Designing an antibody Fv against a Kazal-like domain

The target was a Kazal-like domain-containing protein from Bacteroidota, and the sequence used may represent just one domain of it.

Target sequence: MKKISAVFILLSIITFSSCSKYKNDGCIDEKRIKENAPCNKMLLPVCGCNGKTYGNACVAENAGVLSWKEGKCN

Starting Fv: VH: EVQLVESGGGLVQPKGSLKLSCAASGFTFKKYSMNWVRQAPGKGLEWVARILPYRNDYATYYADSVKDRFTISRDDSQSMLYLQMNNLKTEDTAMYYCVRSEPYILLFGVTTTLAYWGQGTLVTVSA VL: DIQMTQSTSSLSASLGDRVTISCRASQDISDYLNWYQQKPDGTVKVLIYYADNLHSGVPSRFSGSGSGTDYSLTISNLEQEDIATYFCQQSSGNYATFGGGTKLEIK

The predicted pose of the binder on its target:
Amino acid sequence: MKKISAVFILLSIITFSSCSKYKNDGCIDEKRIKENAPCNKMLLPVCGCNGKTYGNACVAENAGVLSWKEGKCN
Amino acid sequence: EVQLVESGGGLVQPKGSLKLSCAASGFTFKKYSMNWVRQAPGKGLEWVARILPYRNDYATYYADSVKDRFTISRDDSQSMLYLQMNNLKTEDTAMYYCVRSEPYILLFGVTTTLAYWGQGTLVTVSA
Amino acid sequence: DIQMTQSTSSLSASLGDRVTISCRASQDISDYLNWYQQKPDGTVKVLIYYADNLHSGVPSRFSGSGSGTDYSLTISNLEQEDIATYFCQQSSGNYATFGGGTKLEIK
Repeated sequence: MKKISAVFILLSIITFSSCSKYKNDGCIDEKRIKENAPCNKMLLPVCGCNGKTYGNACVAENAGVLSWKEGKCN
Repeated sequence: EVQLVESGGGLVQPKGSLKLSCAASGFTFKKYSMNWVRQAPGKGLEWVARILPYRNDYATYYADSVKDRFTISRDDSQSMLYLQMNNLKTEDTAMYYCVRSEPYILLFGVTTTLAYWGQGTLVTVSA
Repeated sequence: DIQMTQSTSSLSASLGDRVTISCRASQDISDYLNWYQQKPDGTVKVLIYYADNLHSGVPSRFSGSGSGTDYSLTISNLEQEDIATYFCQQSSGNYATFGGGTKLEIK
């Protein structure tokens, strides 16, 4: 049941998300997005729950990312 | 496929009012910050106003030159951007462009540009 | 409240030249600086965003540099199609202030 639901959700997301830079795969909270807000430039990479690498946690936070791990994504 | 089409420009006398419209298509309008930018004849580009998307409660921002005289607004159900211009002055004579902000997520920042421009609508304020 | 100054309003150069256009902000804008090209027909395109990122489809002879309050656009190997007016624009925060523009002409 869950696997079938995930497949259908993915197909729908792909169809609708193809035009948006802020994809919401359950990782992005749009209300947390802060465009044009300065961050420090220390390179302390994090891997967001969306599989994207951010230069530090401040950038991930400003991109609306809900959780991340230290280090670059593989 | 992003299209922005301005309308509502024309000749108006000083202290008059005019409302500009911009019809948007080809994208999910409610998710983007929208702007008005103007250019007076023979002059440079001047950013006029911005309205943020619904996620930011439609917050608005204005250049000092138009603050308290101009009002930016949007109707997400019709994909329309508006600029209500009151107490017009001769220095408001310009081509007015509807402009969509484009976001970029970079290693050290989340930034935007003024990336998609309409063809403009001319406003002439003259006695 | 941020003011953007392009001290050179007009610049003449020859084909093949390297041209540098300067832009200064009234306060630190932390690389939140974009460059735009306006062609003679009035069309506007993004060239550079976030100080030094080349926008998609822009020739590599364009480059951006600078930090803090001082920024530059460099055009190497100037071509005829580069005749345009160039604007810097700060993007820090919720305002979008343009510089006064630099008109580039081929002599």

The site took in a long target loop from Ile33 to Leu43, a strand and turn from Lys52 to Asn56, and helical residues including Glu30, Asn62 and Ala63. CDR-H3 made most of the starting contacts, flanked by the other loops of VH and VL. Numbering is sequential along each chain and follows no antibody scheme. All structures and binding outcomes here were computed, and none was measured. Each variant was compared with the parent sequence, meaning the best design up to that point.

1. VH G109P replaced a CDR-H3 glycine that only grazed target Val59. The variant was flagged as probably far looser than the parent sequence and was dropped. It could not be placed reliably on the target. Proline restricts the backbone and removes its amide hydrogen, which this part of the loop may not have tolerated.

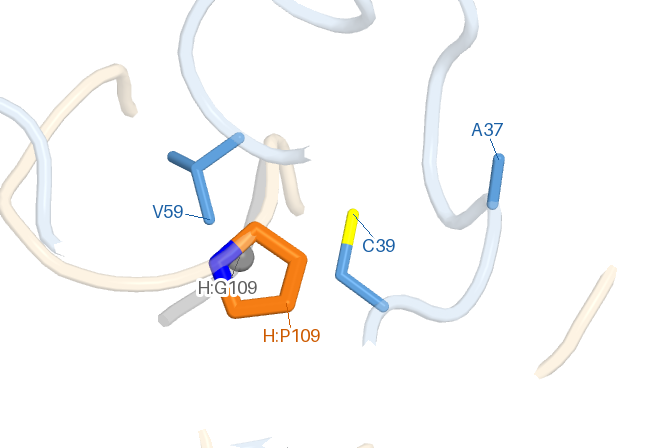
VH G109P near target Ala37, Cys39 and Val59, with the old side chain gray, the new one orange and target residues blue. The close-ups each come from a single predicted structure, whose polar contacts are dashed; the text follows the consensus of the predictions, so the two can differ.

2. VH Y32F, VH S33L and VL G93D came together. VH Tyr32 had brushed target Cys19 and Ser20, VH Ser33 had brushed target Glu35, and VL Gly93 had shared a backbone hydrogen bond with target Asn36. Versus the parent sequence, this was predicted to be the weaker binder, and it was not kept. No dependable pose emerged. Crowding near target Glu35 or Asn36 was plausible, but no single change could be blamed.

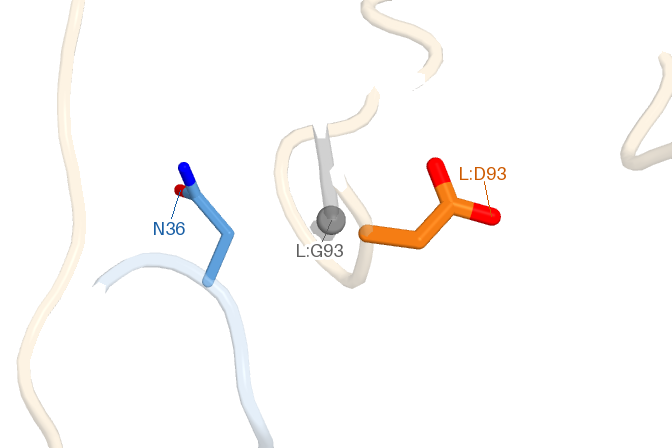
VL G93D beside target Asn36.

3. VH R50Y altered a CDR-H2 arginine in marginal contact with target Asn36. If tested, it would be expected to come out behind the parent sequence, so the arginine stayed. The binding position became uncertain. So faint a contact hardly explained that, and the arginine may have been supporting neighboring loops.

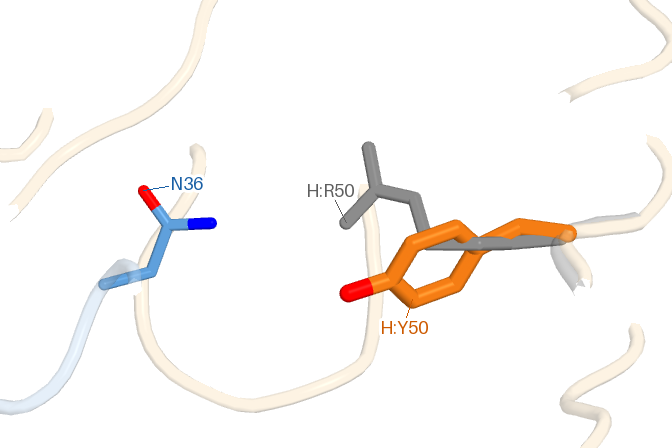
VH R50Y near target Asn36, with the variant laid onto the parent's pose.

4. VH N56K changed a CDR-H2 asparagine that scarcely reached target Ile33. All told, the variant was predicted to bind more strongly, and it became the parent sequence. The lysine hydrogen-bonded to the backbone of target Lys31 and Ile33, although VL Tyr32 lost its packing on target Pro38 and VL Tyr50 its packing on target Lys41. The longer side chain probably helped by bringing a charged donor within reach of backbone carbonyls.

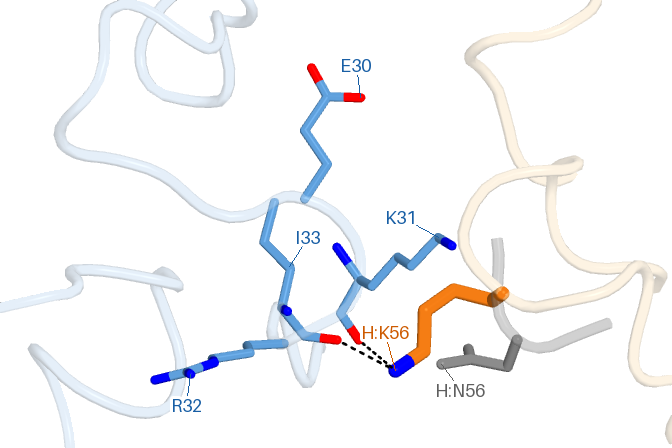
VH N56K alongside target Glu30, Lys31, Arg32 and Ile33.

5. VH Y116G removed a ring at the end of CDR-H3 that had no persistent contact with the target. With this change, the Fv was expected to bind about as tightly, and the parent sequence was retained. Glycine made no contact either, while VL Gly93 added a hydrogen bond to target Asn36. The ring apparently contributed little to recognition.

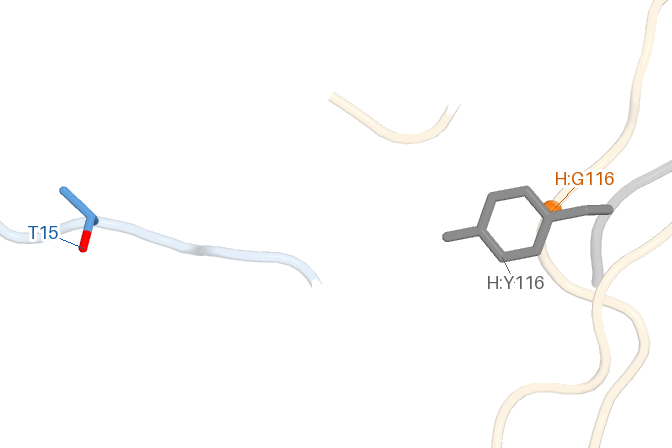
VH Y116G, shown with target Thr15.

6. VH F108D replaced a CDR-H3 phenylalanine that lay against target Lys41, Leu43 and Gly55. The modelling suggested that this hindered recognition, and the change was discarded. Aspartate merely grazed target Val59 and formed no salt bridge with the lysine. New contacts from VH Arg55 and VH Leu107 did not compensate. The patch seemed to need a broad nonpolar face, which a short carboxylate could not supply.

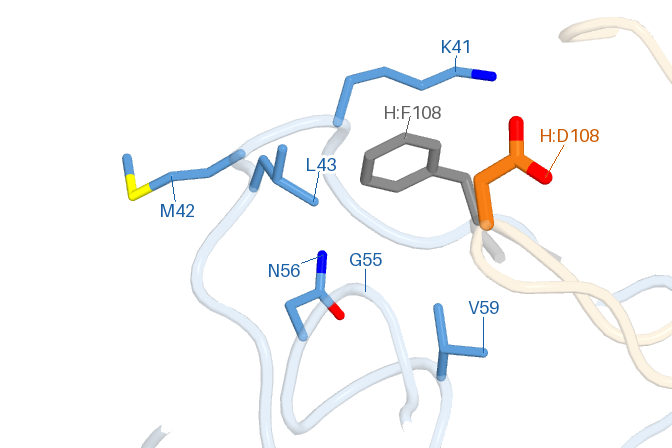
VH F108D among target Lys41, Leu43, Gly55 and Val59.

7. VL Y32F took the hydroxyl off a CDR-L1 tyrosine that packed against target Asn36 and Ala37 and hydrogen-bonded to the Ala37 backbone. It was flagged as probably tighter than the parent sequence and was carried forward. Phenylalanine gave up that bond but extended its packing to target Pro38, and VH Tyr32 gained a hydrogen bond to the target Cys19 backbone. Seating the ring against the proline may have been worth more than the polar contact.

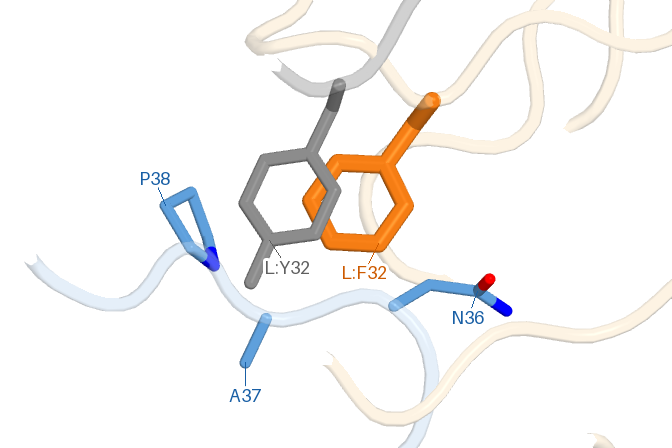
VL Y32F against target Asn36, Ala37 and Pro38.

8. VH T111I changed a CDR-H3 threonine that hydrogen-bonded to target Asn36. Against the parent sequence, this was predicted to be a much weaker binder, and it was set aside. Isoleucine kept only a glancing contact with the asparagine. VH contacts with target Cys19, Lys21 and Tyr22 also fell away, though VH Ile105 reached target Ala63. Both threonine and isoleucine are beta-branched, so the likely cost was the missing hydroxyl, perhaps compounded by extra bulk.

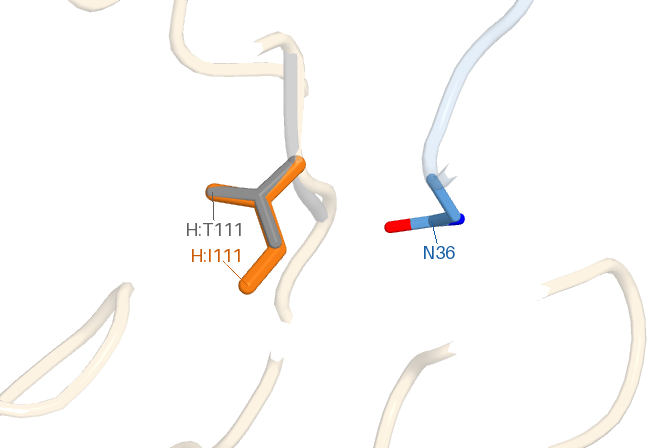
VH T111I next to target Asn36.

9. VH P103N replaced a CDR-H3 proline that rested on target Lys21 and Tyr22 and made a backbone hydrogen bond to Lys21. The prediction put it far behind the parent sequence, which stayed in place. Asparagine instead packed against target Glu35 and hydrogen-bonded to it. The salt bridges from VH Lys31 to target Glu30 and from VH Glu102 to target Lys21 disappeared. The new polar partnership may have drawn the loop into a less favorable arrangement.

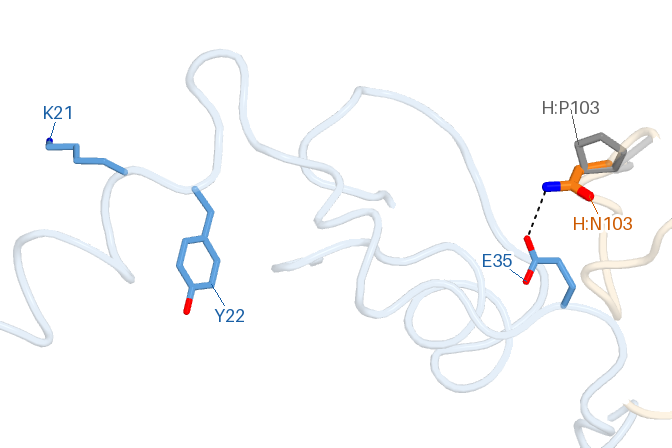
VH P103N with target Lys21, Tyr22 and Glu35.

10. VH L107W enlarged a CDR-H3 leucine that packed on target Gly55 and shared a backbone hydrogen bond with it. Overall, the variant was predicted to bind much as before, and it was not adopted. Tryptophan kept the bond and spread over target Leu43, Pro45, Thr53, Tyr54 and Gly55. However, VH Ile105 lost contact with target Lys52, and VH Phe108 with target Gly55. The large ring perhaps gained its surface at its neighbors' expense.

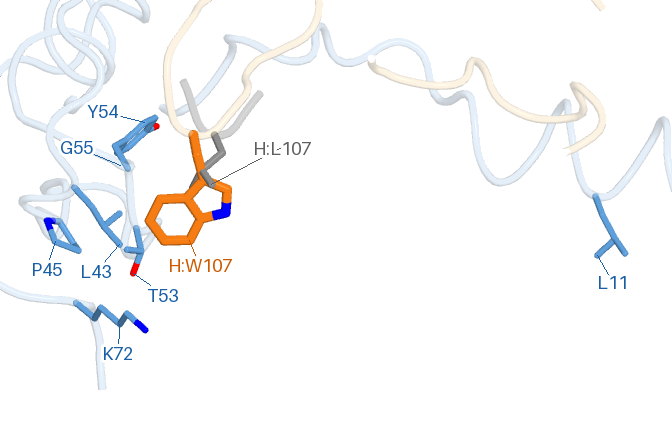
VH L107W over target Leu43, Pro45, Thr53, Tyr54 and Gly55.

11. VH K56R, E102G and I105L were combined. VH Lys56 had bonded to the backbone of target Lys31 and Ile33, VH Glu102 had paired with target Lys21, and VH Ile105 had packed on target Tyr22, Lys52 and Tyr54. With these changes, the Fv was expected to bind far less tightly, and none was kept. The model found no convincing pose. Two changes were chemically conservative, but they altered side-chain shape at points of contact, and the three effects could not be separated.

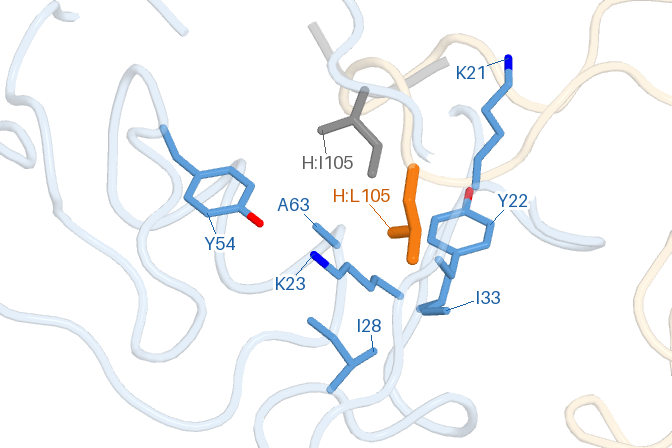
VH I105L near target Tyr22, Tyr54 and Ala63, with the variant laid onto the parent's pose.

12. VH F108S was joined by VL Y49A in the framework and VL N53D in CDR-L2. Only VH Phe108 had held steady contacts, with target Lys41, Leu43 and Gly55. The modelling suggested severely impaired recognition, and the parent sequence stood. Serine just brushed target Val59, the two VL positions still made no lasting contact, and the Fv shifted on the target. Loss of the phenylalanine ring was a likely contributor, as in variant 6, though the VL changes may have acted indirectly.

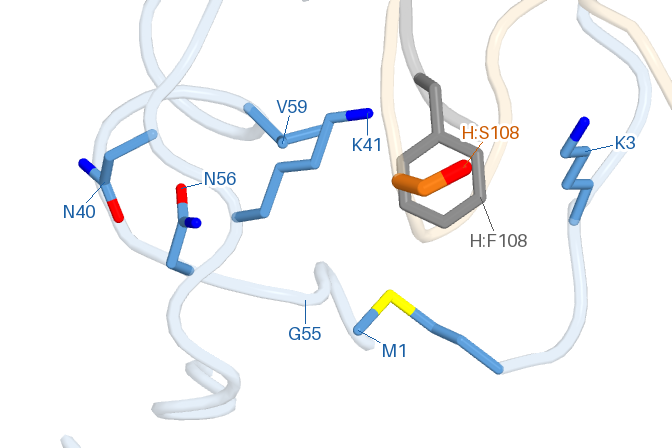
VH F108S near target Lys41, Gly55, Asn56 and Val59.

13. VH Y32F was now tried alone. This CDR-H1 tyrosine packed on target Cys19 and hydrogen-bonded to the backbone of target Cys19 and Ser20. The variant was flagged as probably indistinguishable from the parent sequence, and tyrosine was retained. Phenylalanine had no steady contact, so those bonds appeared dispensable. This pointed toward the other two changes in variant 2, although its parent had been different.

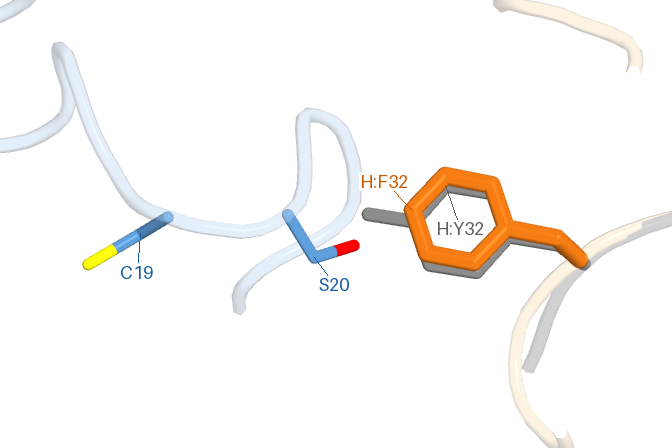
VH Y32F beside target Cys19 and Ser20.

14. VH R55Q, G109S and V110T came as a set. VH Arg55 had packed on target Glu30 and paired with Glu35, while VH Gly109 had grazed target Val59. VH Val110 had packed on target Tyr22, Glu35, Asn62 and Ala63, with a backbone bond to Asn36. Relative to the parent sequence, this was predicted to be the weaker binder, and it was dropped. Glutamine still touched Glu30 but lost the salt bridge, and serine still only grazed Val59. Threonine kept the backbone bond and added one to the target Lys34 backbone, but no longer packed on Tyr22 or Glu35. Lost charge pairing and reduced packing were both plausible causes.

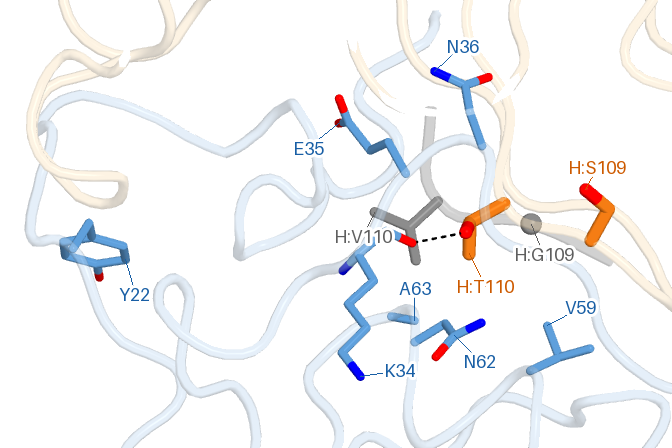
VH V110T and G109S with target Lys34, Glu35, Asn36, Val59, Asn62 and Ala63.

15. VH Y54R changed a CDR-H2 tyrosine with no consistent target contact. In a test, it would be expected to come out level with the parent sequence, so it was not taken up. Arginine found no steady partner either. Extra positive charge seemed to offer little without an acidic group to pair with.

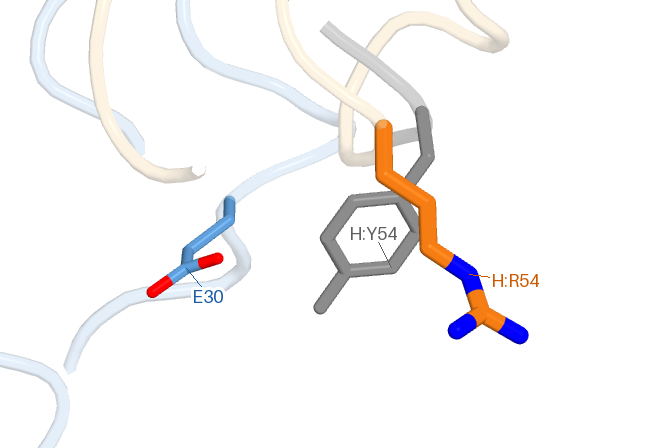
VH Y54R, shown with target Glu30.

16. VH P103G, L107F and G109A all fell in CDR-H3. The proline had engaged target Lys21 and Tyr22, the leucine had packed on and bonded to target Gly55, and the glycine had grazed target Val59. Taken together, they were predicted to strengthen binding, and all three entered the parent sequence. Phenylalanine kept the backbone bond and covered target Leu43, Tyr54 and Gly55. Alanine still only grazed Val59, and VH Gly103 made no steady contact. Contacts with target Cys19, Lys21 and Tyr22 were lost, so their loss alone probably did not account for variants 8 and 9. A ring smaller than tryptophan may have fitted better, or the loop may have settled differently, but no change was isolated.

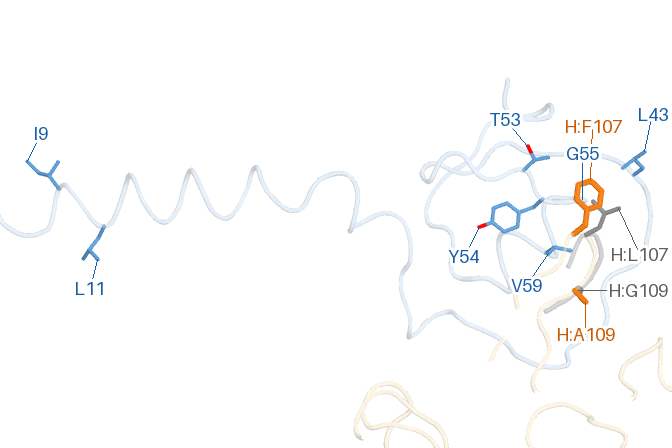
VH L107F and G109A with target Leu43, Tyr54, Gly55 and Val59.

17. VH A109G, VL D31N and VL F32Y were made together. VH Ala109 had brushed target Val59, VL Asp31 had formed a salt bridge with target Lys41, and VL Phe32 had packed on target Asn36, Ala37 and Pro38. With these changes, the Fv was expected to bind much less tightly, and they were discarded. The pose shifted, the asparagine barely reached Lys41, and the glycine still grazed Val59. Tyrosine regained the bond to the Ala37 backbone but lost Pro38, mirroring variant 7. Both VL changes plausibly contributed, and a role for the glycine could not be excluded.

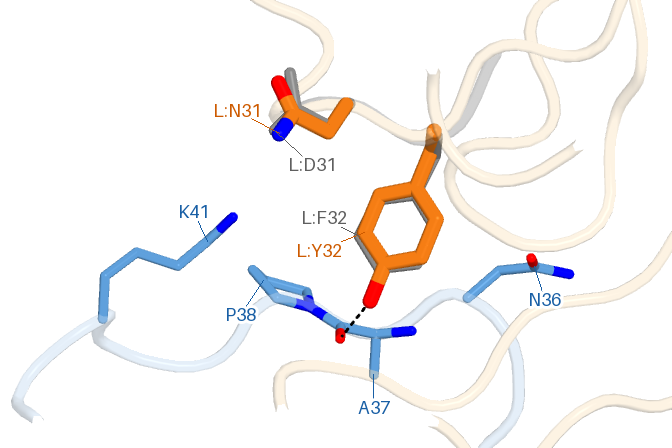
VL F32Y and D31N against target Asn36, Ala37, Pro38 and Lys41.

The best design overall was variant 16, carrying VH N56K, P103G, L107F and G109A with VL Y32F. It was predicted to bind far better than the starting Fv, with a confidently modelled interface.

Final Fv: VH: EVQLVESGGGLVQPKGSLKLSCAASGFTFKKYSMNWVRQAPGKGLEWVARILPYRKDYATYYADSVKDRFTISRDDSQSMLYLQMNNLKTEDTAMYYCVRSEGYILFFAVTTTLAYWGQGTLVTVSA VL: DIQMTQSTSSLSASLGDRVTISCRASQDISDFLNWYQQKPDGTVKVLIYYADNLHSGVPSRFSGSGSGTDYSLTISNLEQEDIATYFCQQSSGNYATFGGGTKLEIK

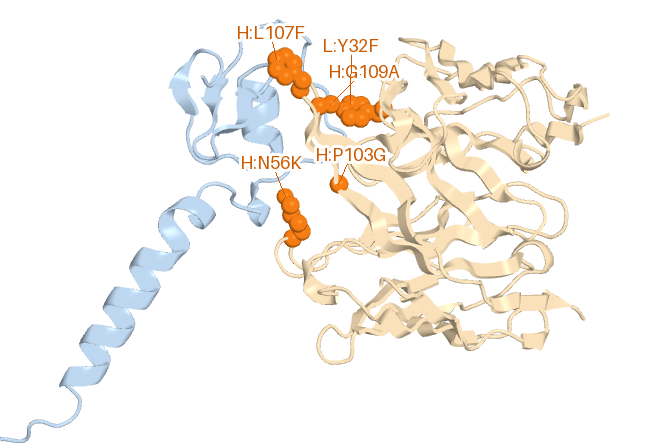
The whole final complex, with the target pale blue, the binder pale orange and side chains that differ from the start as orange spheres.

The predictions favored a binder built around target Asn36, with backbone hydrogen bonds from VH Val110 and VL Gly93 and small hydroxyl side chains at VH 111 and 112. Around that center they favored nonpolar packing: VH Phe108 on target Lys41, Leu43 and Gly55, VH Ile105 and Val110 near target Ala63, and VL Phe32 on target Pro38. VH 107 kept its backbone bond to target Gly55 with leucine, tryptophan or phenylalanine, the last appearing in the best combination.

At the edges, they favored lysine at VH 56 reaching the target backbone. The best design also kept VH Arg55 against target Glu30 and VL Asp31 against target Lys41, though neither was changed alone. The changes to avoid were proline at VH 109, small polar residues at VH 108, isoleucine at VH 111, asparagine at VH 103 and tyrosine at VH 50. Contacts with target Cys19 through Tyr22 appeared optional, and extra contact surface did not by itself improve predicted binding.